# Side-chain swaps in an antibody Fv against a putative pterin-4-alpha-carbinolamine dehydratase

The starting design was an antibody Fv seated against helices and loops of a putative pterin-4-alpha-carbinolamine dehydratase from Bacteroidota. All structures and outcomes described here were computed, and none was measured.

Target sequence: MEKLTETQINESLKQLEGWAFDGETIHKSFKFNDFKETFSLMTQIAFECEDLNHHPNWENVYNNLTIKLNTHDADGITKKDFELADAIEKIIKNK

Starting design: VH: QVQLVQSGAEVKKPGASVKVSCKASGYTFTSYDIHWVRQAPGQGLEWMGYIEPKNGFARYNEKFRGKATMTSDTSASTAYMELSSLRSDDTAVYYCARTGDDVHGLAYWGQGTTVTVSS VL: DIVMTQSPSTLSASVGDRVTITCKASQDIIGWVAWYQQKPGKAPKLLISDATTLISGVPSRFSGSGSGTEFTLTISSLQPDDFATYFCQQNKITPLTFGQGTKLEIK

Computed backbone of the complex, before any changes:
């Protein structure tokens, strides 16, 4: 999978609300109503990760979810990271 | 130099299956995905999916899920696409292709494999 | 799915002409467009990647431009070898999709 340049990353980030690039990952933090909602959404996201064969580094504390994406095999950010970010946003929007 | 060489033309009856091969050379086979694109007679190009040779993961255009099965054999540097339950509208040229070294477009194409389905 | 609509479907031109082929995407694809040339009986040949990047070995008379939803392939001075069918393709979102093609014919 082809690594994106920083310019390509920044252009793609303009199409996502609240995602940022820190030099290693694209990431966003979410806050939900309660733990049941958060865990339900994480479960839906997990199934999508399997469908895309792409998995986040993520952390959940009660109703807070932090998601970090990169592509280890490319040692950087690829289109797979943005594809998964978009899928996550669609799942959350449609809750 | 990167080269993709496909298996020869096939003539099949409806209901049969066909397995097209795409042998890669001139690069590290596991470093790039192999895409499959079809072109029905007189028609445009239609993306079918890709196989990741590194791990065996296949991503399908949903139109072809269940029709096409994409696999690879890393020891032979060869990608395969099997079409099942062939119908006359599966008659097409099937290409394998790979992205360029530093670009996201499909720079390297096989010569195409003509599959003809007729009764 | 992202629909790529090419115009014109057929273009008649003479050697030496400047020709322009347009491709419109049904949604914003940033600059994730490739352009291909295909001659009868042959596999497609990549000309332009990432909207504007000319592929090594492709003549400099070919150029690509555009961003967002509208993209253009330009041939600055048409040569006999350029009569072919041209396709645009988006590669931002799977399924990857091609335009319907533009047949460039000799006038």
């Amino acid at each position: 999978m082809e690594k994106l340049t920083e310019t390509q990353i920044n252009e793609s980030l303009k199409q996502l609300e609240g995602w940022a690039f820190d030099g290693e990952t694209i990431h966003k933090s979410f806050k939900f109503n309660d733990f049941k909602e958060t865990f339900s959404l994480m479960t839906q996201i997990a199934f999508e990760c399997e469908d895309l064969n792409h998995h986040p580094n993520w952390e959940n504390v009660y109703n807070n979810l932090t998601i970090k994406l990169n592509t280890h095999d490319a040692d950087g950010i690829t289109k797979k990271d943005f594809e998964l970010a978009d899928a996550i946003e669609k799942i959350i929007k449609n809750k | 130099q990167v080269q993709l060489v496909q298996s020869g033309a096939e003539v099949k009856k409806p209901g049969a299956s066909v397995k097209v091969s795409c042998k890669a050379s001139g690069y590290t086979f596991t470093s790039y995905d192999i895409h499959w694109v079809r072109q029905a007679p007189g028609q445009g190009l239609e993306w079918m999916g890709y196989i990741e040779p590194k791990n065996g993961f296949a991503r399908y255009n949903e139109k072809f899920r269940g029709k096409a099965t994409m696999t690879s054999d890393t020891s032979a540097s060869t990608a395969y696409m099997e079409l099942s339950s062939l119908r006359s509208d599966d008659t097409a040229v099937y290409y394998c292709a790979r992205t360029g070294d530093d670009v996201h477009g499909l720079a390297y194409w096989g010569q195409g494999t003509t599959v003809t389905v007729s009764s | 799915d992202i629909v790529m609509t090419q115009s014109p479907s057929t273009l008649s031109a003479s050697v030496g002409d400047r020709v322009t082929i347009t491709c419109k995407a049904s949604q914003d694809i940033i600059g994730w467009v490739a352009w291909y040339q295909q001659k009868p009986g042959k596999a497609p040949k990549l000309l332009i990647s990432d909207a504007t990047t000319l592929i090594s070995g492709v003549p400099s008379r070919f150029s690509g431009s555009g961003s967002g939803t509208e993209f253009t392939l330009t041939i600055s001075s048409l040569q006999p070898d350029d009569f072919a069918t041209y396709f645009c393709q988006q590669n931002k979102i799977t399924p990857l999709t091609f335009g319907q093609g533009t047949k460039l014919e000799i006038k």

Numbering runs sequentially along each chain; binder residues are marked VH or VL, and unmarked ones are the target's.

VH Phe57 lay against Asp51, Leu52 and Asn53, while VH Glu52, VH Lys54 and VH Arg59 formed salt bridges with Lys80, Asp73 and Glu83, respectively. VH His104, VL Trp32 and VL Asn91 gathered around Lys79. VL Ile30 rested on the helix bearing Gln15, which hydrogen-bonded to VL Asp28 and VL Lys92.

## Lysine in place of VH Arg59, aspartate in place of VL Asn91

This variant was predicted to gain affinity over the start and became the running best. VH Lys59 exchanged the arginine's Glu83 salt bridge for one with Asp51, whose backbone it also bonded. VL Asp91 paired with the charge of Lys79, replacing a backbone hydrogen bond. Elsewhere, VH Glu52 reached Asn53, and VL Trp32 met Ser12 and Phe82. Neither swap could be credited alone.

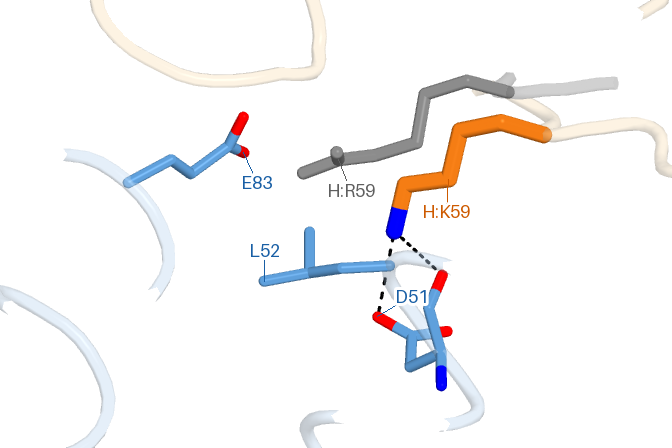
Lysine (orange) in place of VH Arg59 (gray), with target Asp51, Leu52 and Glu83 (blue). Only one of the repeated predictions is pictured each time, with dashes for its possible hydrogen bonds; the text follows the consensus of the predictions, so the two can differ.

## Histidine in place of VH Phe57

Against the running best, this variant was modelled as binding far more weakly and was dropped. The phenyl ring had covered Leu52 and Asn53; with histidine, the Fv could not be placed reliably. A smaller, more polar ring probably suited the leucine poorly.

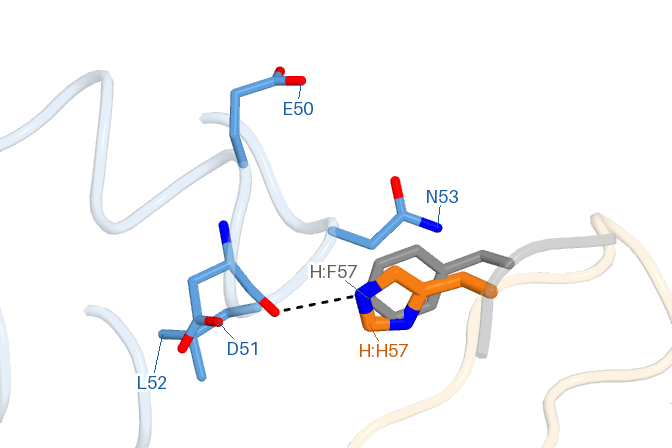
Histidine in place of VH Phe57, with target Glu50 through Asn53.

## Arginine in place of VH Asp102, threonine in place of VL Ile30

The variant behaved in the prediction as a severely compromised binder, with no dependable placement, and was set aside. VH Asp102 had sat near the like-charged Glu2, and VL Ile30 against Ser12 and Gln15. Arginine's bulk or threonine's smaller nonpolar surface may have outweighed any relief of repulsion.

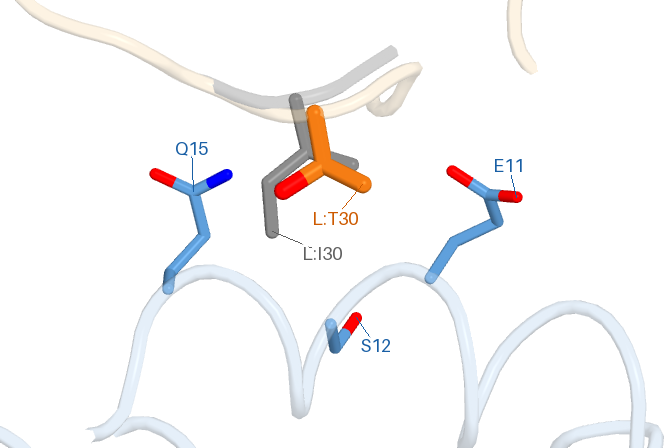
Threonine in place of VL Ile30, with target Glu11, Ser12 and Gln15.

## Serine in place of VH Phe57

In this variant, the computed interaction was greatly weakened, and phenylalanine stayed. No convincing arrangement of the complex emerged. Serine was presumably too short and polar to cover Leu52 and Asn53.

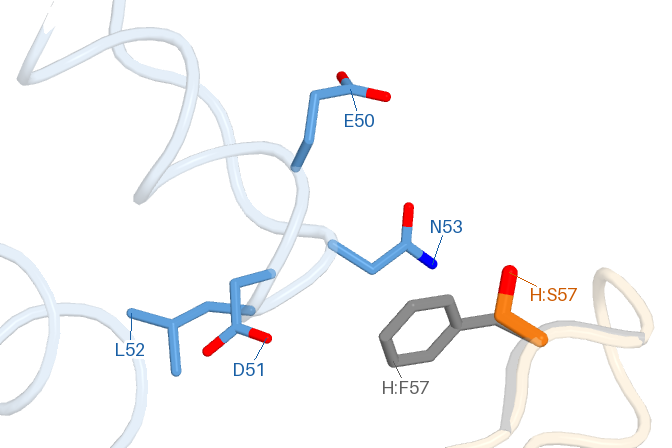
Serine in place of VH Phe57, laid onto the earlier design's pose, with target Glu50 through Asn53.

## Histidine in place of VH Phe57, tyrosine in place of VH His104

With both swaps, the binder was predicted to fall far below the running best, which stood. VH His104 had leaned on Glu2 and Lys79, but the new complex was too uncertain to interpret. Histidine at VH position 57 had done similar damage alone, so little could be inferred about tyrosine.

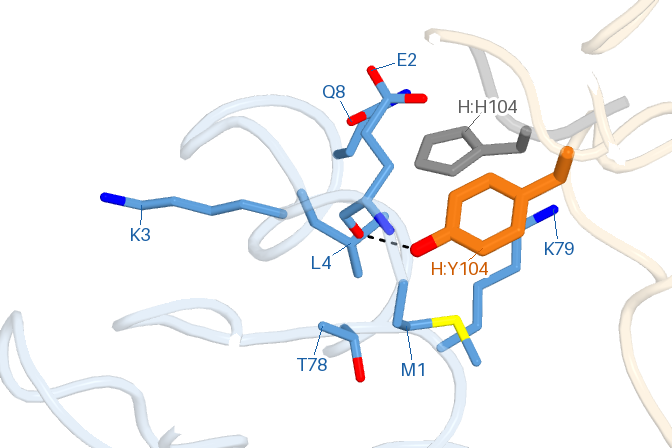
Tyrosine in place of VH His104, with target Glu2, Leu4 and Lys79.

## Aspartate in place of VH His104, glutamine in place of VL Lys92

These swaps were expected to weaken the complex and were not kept. VH Asp104 formed a salt bridge with Lys79 but gave up histidine's contact with Glu2. VL Gln92 lost the Gln15 hydrogen bond and only grazed Glu83. VL Asp28 also released Gln15, and VL Trp32 left Ser12. One new charge pair apparently could not repay these losses.

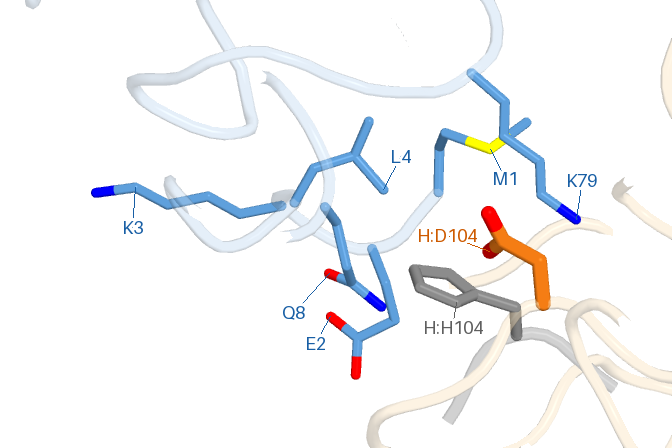
Aspartate in place of VH His104, with target Glu2 and Lys79.

## Arginine in place of VH Ser31, methionine in place of VH Phe57

This variant was predicted to lose much affinity and was discarded. VH Ser31 had only brushed Met1, and the altered Fv found no trustworthy position. Flexible methionine may have been a poor substitute for a flat ring on Leu52 and Asn53, although arginine could also have contributed.

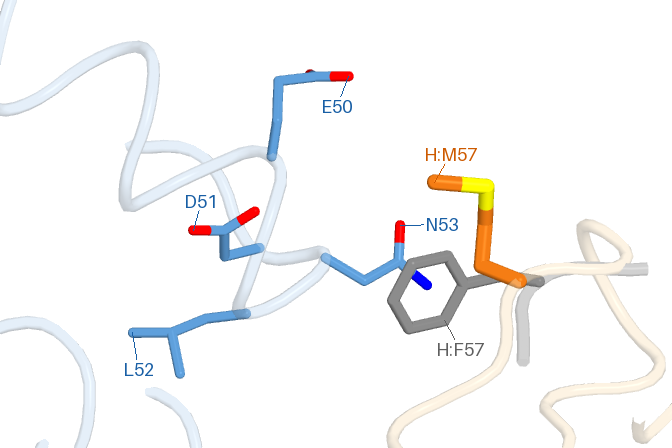
Methionine in place of VH Phe57, with target Glu50 through Asn53.

## Phenylalanine in place of VL Gly31

Compared with the running best, this variant bound more tightly in the model and succeeded it. Glycine had made no lasting contact, whereas the ring lay on Gln8 and Glu11, plausibly covering unused helix surface. VH Thr99 gained a hydrogen bond to Glu2, and VH Asp102 no longer crowded that residue's charge, although VH His104 left Lys79 and VL Trp32 left Ser12.

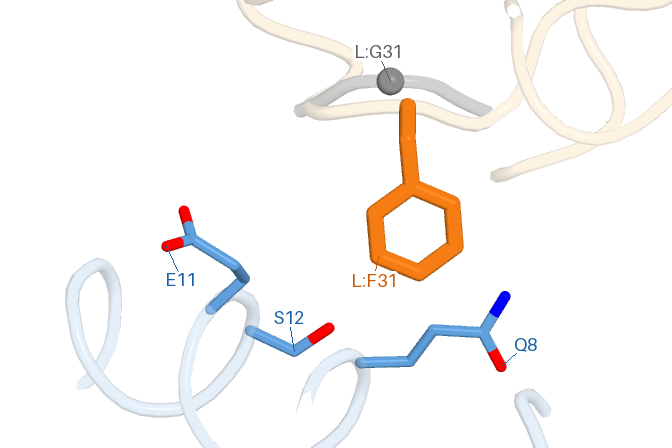
Phenylalanine in place of VL Gly31, with target Gln8, Glu11 and Ser12.

## Histidine in place of VH Phe57, alongside VL Phe31

On this background, the variant was modelled as a compromised binder and was not adopted. Histidine bonded to the Asp51 backbone and touched Asn53, but lost Leu52. The polar bond seemed worth less than the nonpolar contact.

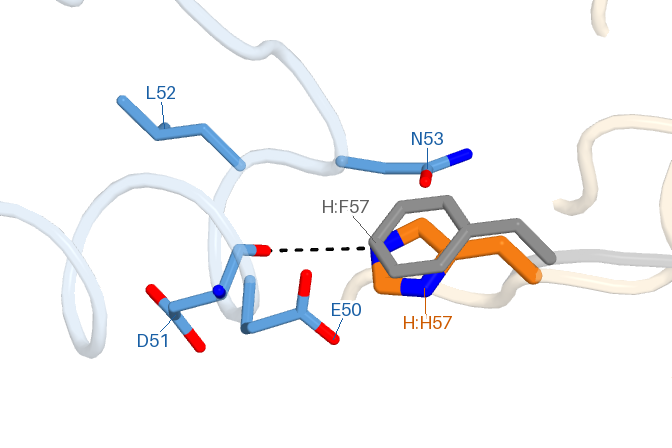
Histidine in place of VH Phe57, with target Asp51, Leu52 and Asn53.

## Glutamine in place of VH Tyr50, asparagine in place of VH Phe57

Here the predicted interaction was weakened, so both rings stayed. VH Tyr50 had skimmed Lys80, and glutamine found no steady partner. VH Asn57 abandoned Leu52 and scarcely reached Asn53. The links from VH Lys59 to Asp51 and VL Asp50 to Gln8 also vanished, suggesting a wider disturbance.

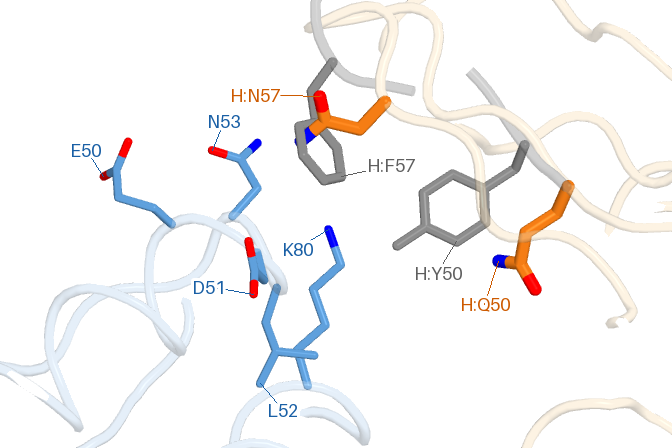
Asparagine in place of VH Phe57 and glutamine in place of VH Tyr50, with target Leu52, Asn53 and Lys80.

## Tyrosine in place of VH His104

With tyrosine, the binder roughly matched the running best in predicted affinity, and histidine was retained. Both rings lay against Glu2 and bonded its backbone. Tyrosine also touched Leu4 and Lys79 and bonded the latter's backbone; the contacts did not explain why this brought no gain.

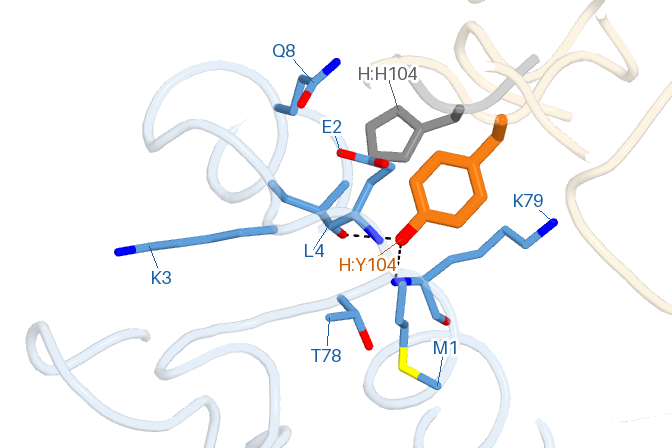
Tyrosine in place of VH His104, with target Glu2, Leu4 and Lys79.

## Threonine in place of VH Asn55

This swap was expected to leave the strength of the complex about unchanged and was not carried forward. Both small, neutral side chains merely brushed Asn53, so little was probably at stake.

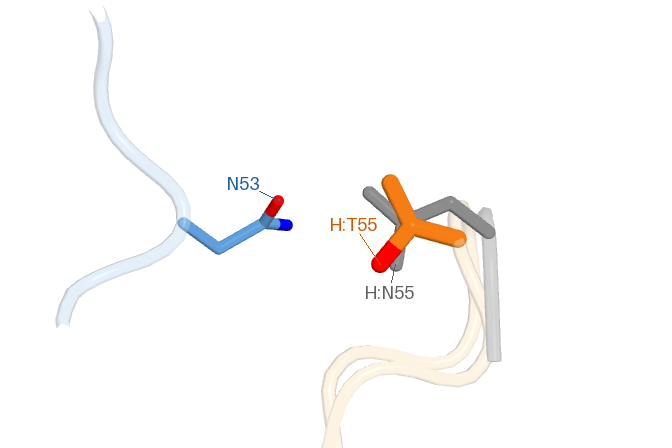
Threonine in place of VH Asn55, with target Asn53.

## Histidine in place of VH Phe57, arginine in place of VL Lys92

The variant was predicted to lose affinity sharply and was dropped. Histidine again traded Leu52 for the Asp51 backbone, while VL Arg92 bridged to Asp86 instead of bonding Gln15. Since histidine alone had cost less on this background, arginine probably added to the loss.

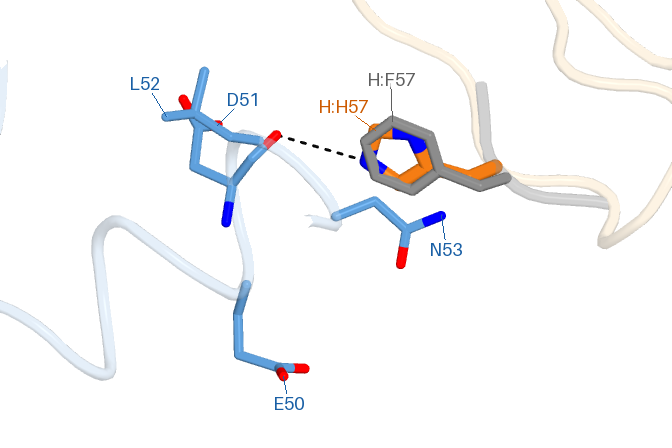
Histidine in place of VH Phe57, with target Glu50 through Asn53.

## Aspartate in place of VL Leu96

Set against the running best, this variant was computed to bind more tightly and replaced it. Leucine had made no persistent contact, whereas aspartate formed a salt bridge with Lys79, the likely source of the gain. VH Phe57 also reached Asp51, while VL Asp50 lost its Gln8 hydrogen bond.

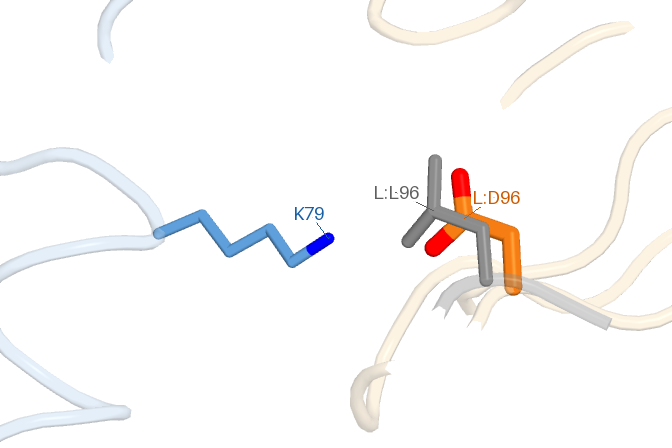
Aspartate in place of VL Leu96, with target Lys79.

## Aspartate in place of VH Asn55, asparagine in place of VL Asp91

This variant behaved as an improved binder in the model, and both swaps were kept. VH Asp55 turned a glancing contact with Asn53 into a hydrogen bond, and the backbones of VH Ser31 and Met1 bonded. VL Asp91 by then made only a backbone hydrogen bond to Lys79, which asparagine preserved. With VL Asp96 present, a second acid may have been redundant, though neither swap was isolated.

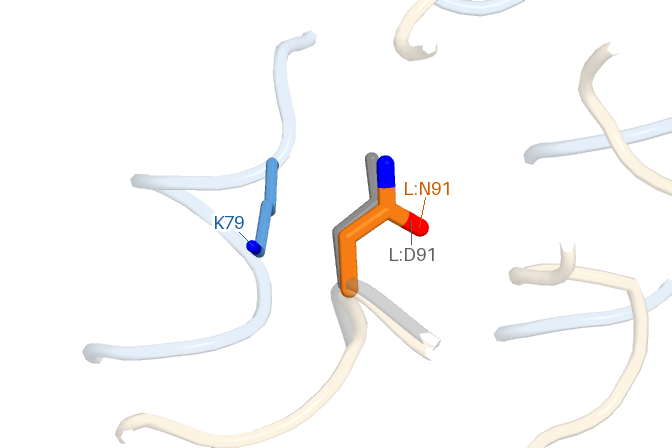
Asparagine in place of VL Asp91, with target Lys79.

## Leucine in place of VL Asp28, histidine in place of VL Phe31

In this variant, the modelled interaction was much weakened, and the running best stood. Leucine touched Gln15 but could not hydrogen-bond to it; histidine still rested on Gln8. VL Lys92 gained a salt bridge with Asp86, while VH Thr99 and VH His104 each lost a contact with Glu2. Either swap may have shifted the Fv's seating.

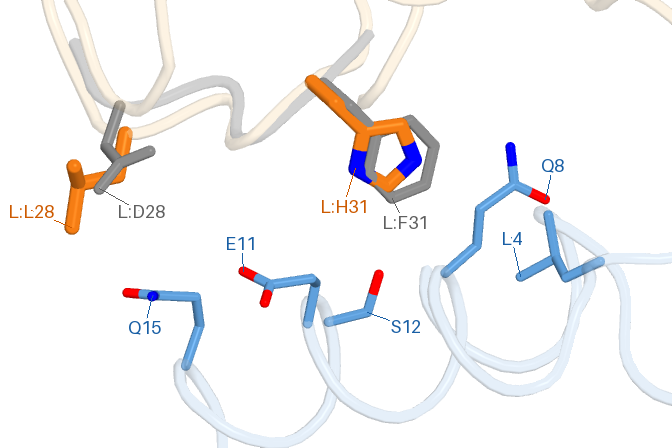
Histidine in place of VL Phe31 and leucine in place of VL Asp28, with target Gln8, Glu11 and Gln15.

## The overall best and the target's preferences

The best design differed from the start by VH Asp55, VH Lys59, VL Phe31 and VL Asp96. It was predicted to bind far better, with moderate confidence in its interface.

Final design: VH: QVQLVQSGAEVKKPGASVKVSCKASGYTFTSYDIHWVRQAPGQGLEWMGYIEPKDGFAKYNEKFRGKATMTSDTSASTAYMELSSLRSDDTAVYYCARTGDDVHGLAYWGQGTTVTVSS VL: DIVMTQSPSTLSASVGDRVTITCKASQDIIFWVAWYQQKPGKAPKLLISDATTLISGVPSRFSGSGSGTEFTLTISSLQPDDFATYFCQQNKITPDTFGQGTKLEIK

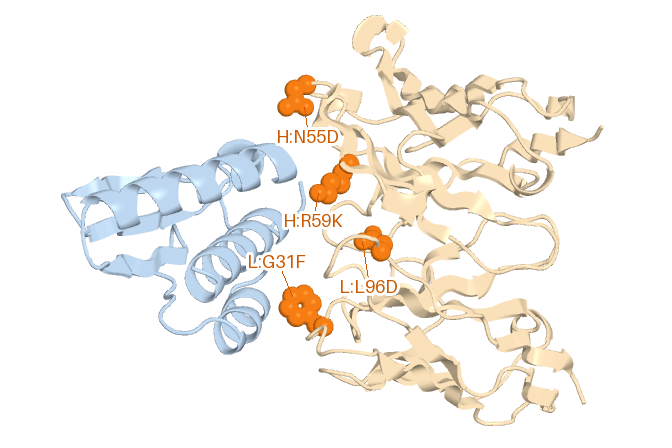
The final complex, with the target pale blue, the binder pale orange and side chains differing from the start as orange spheres.

The predictions favored nonpolar rings at VH Phe57, over Leu52 and Asn53, and at VL Phe31, over Gln8, together with an acid at VL position 96 facing Lys79. The preferred design also paired VH Glu52 with Lys80, VH Lys54 with Asp73 and VH Lys59 with Asp51. It kept hydrogen bonds from VH Asp55 to Asn53 and from VL Asp28 and VL Lys92 to Gln15, with VL Ile30 and VL Trp32 supplying nonpolar contact. Histidine or tyrosine served about equally at VH position 104, against Glu2.

The predictions disfavored every variant that replaced VH Phe57 or surrendered a Gln15 hydrogen bond, even when a new salt bridge appeared elsewhere.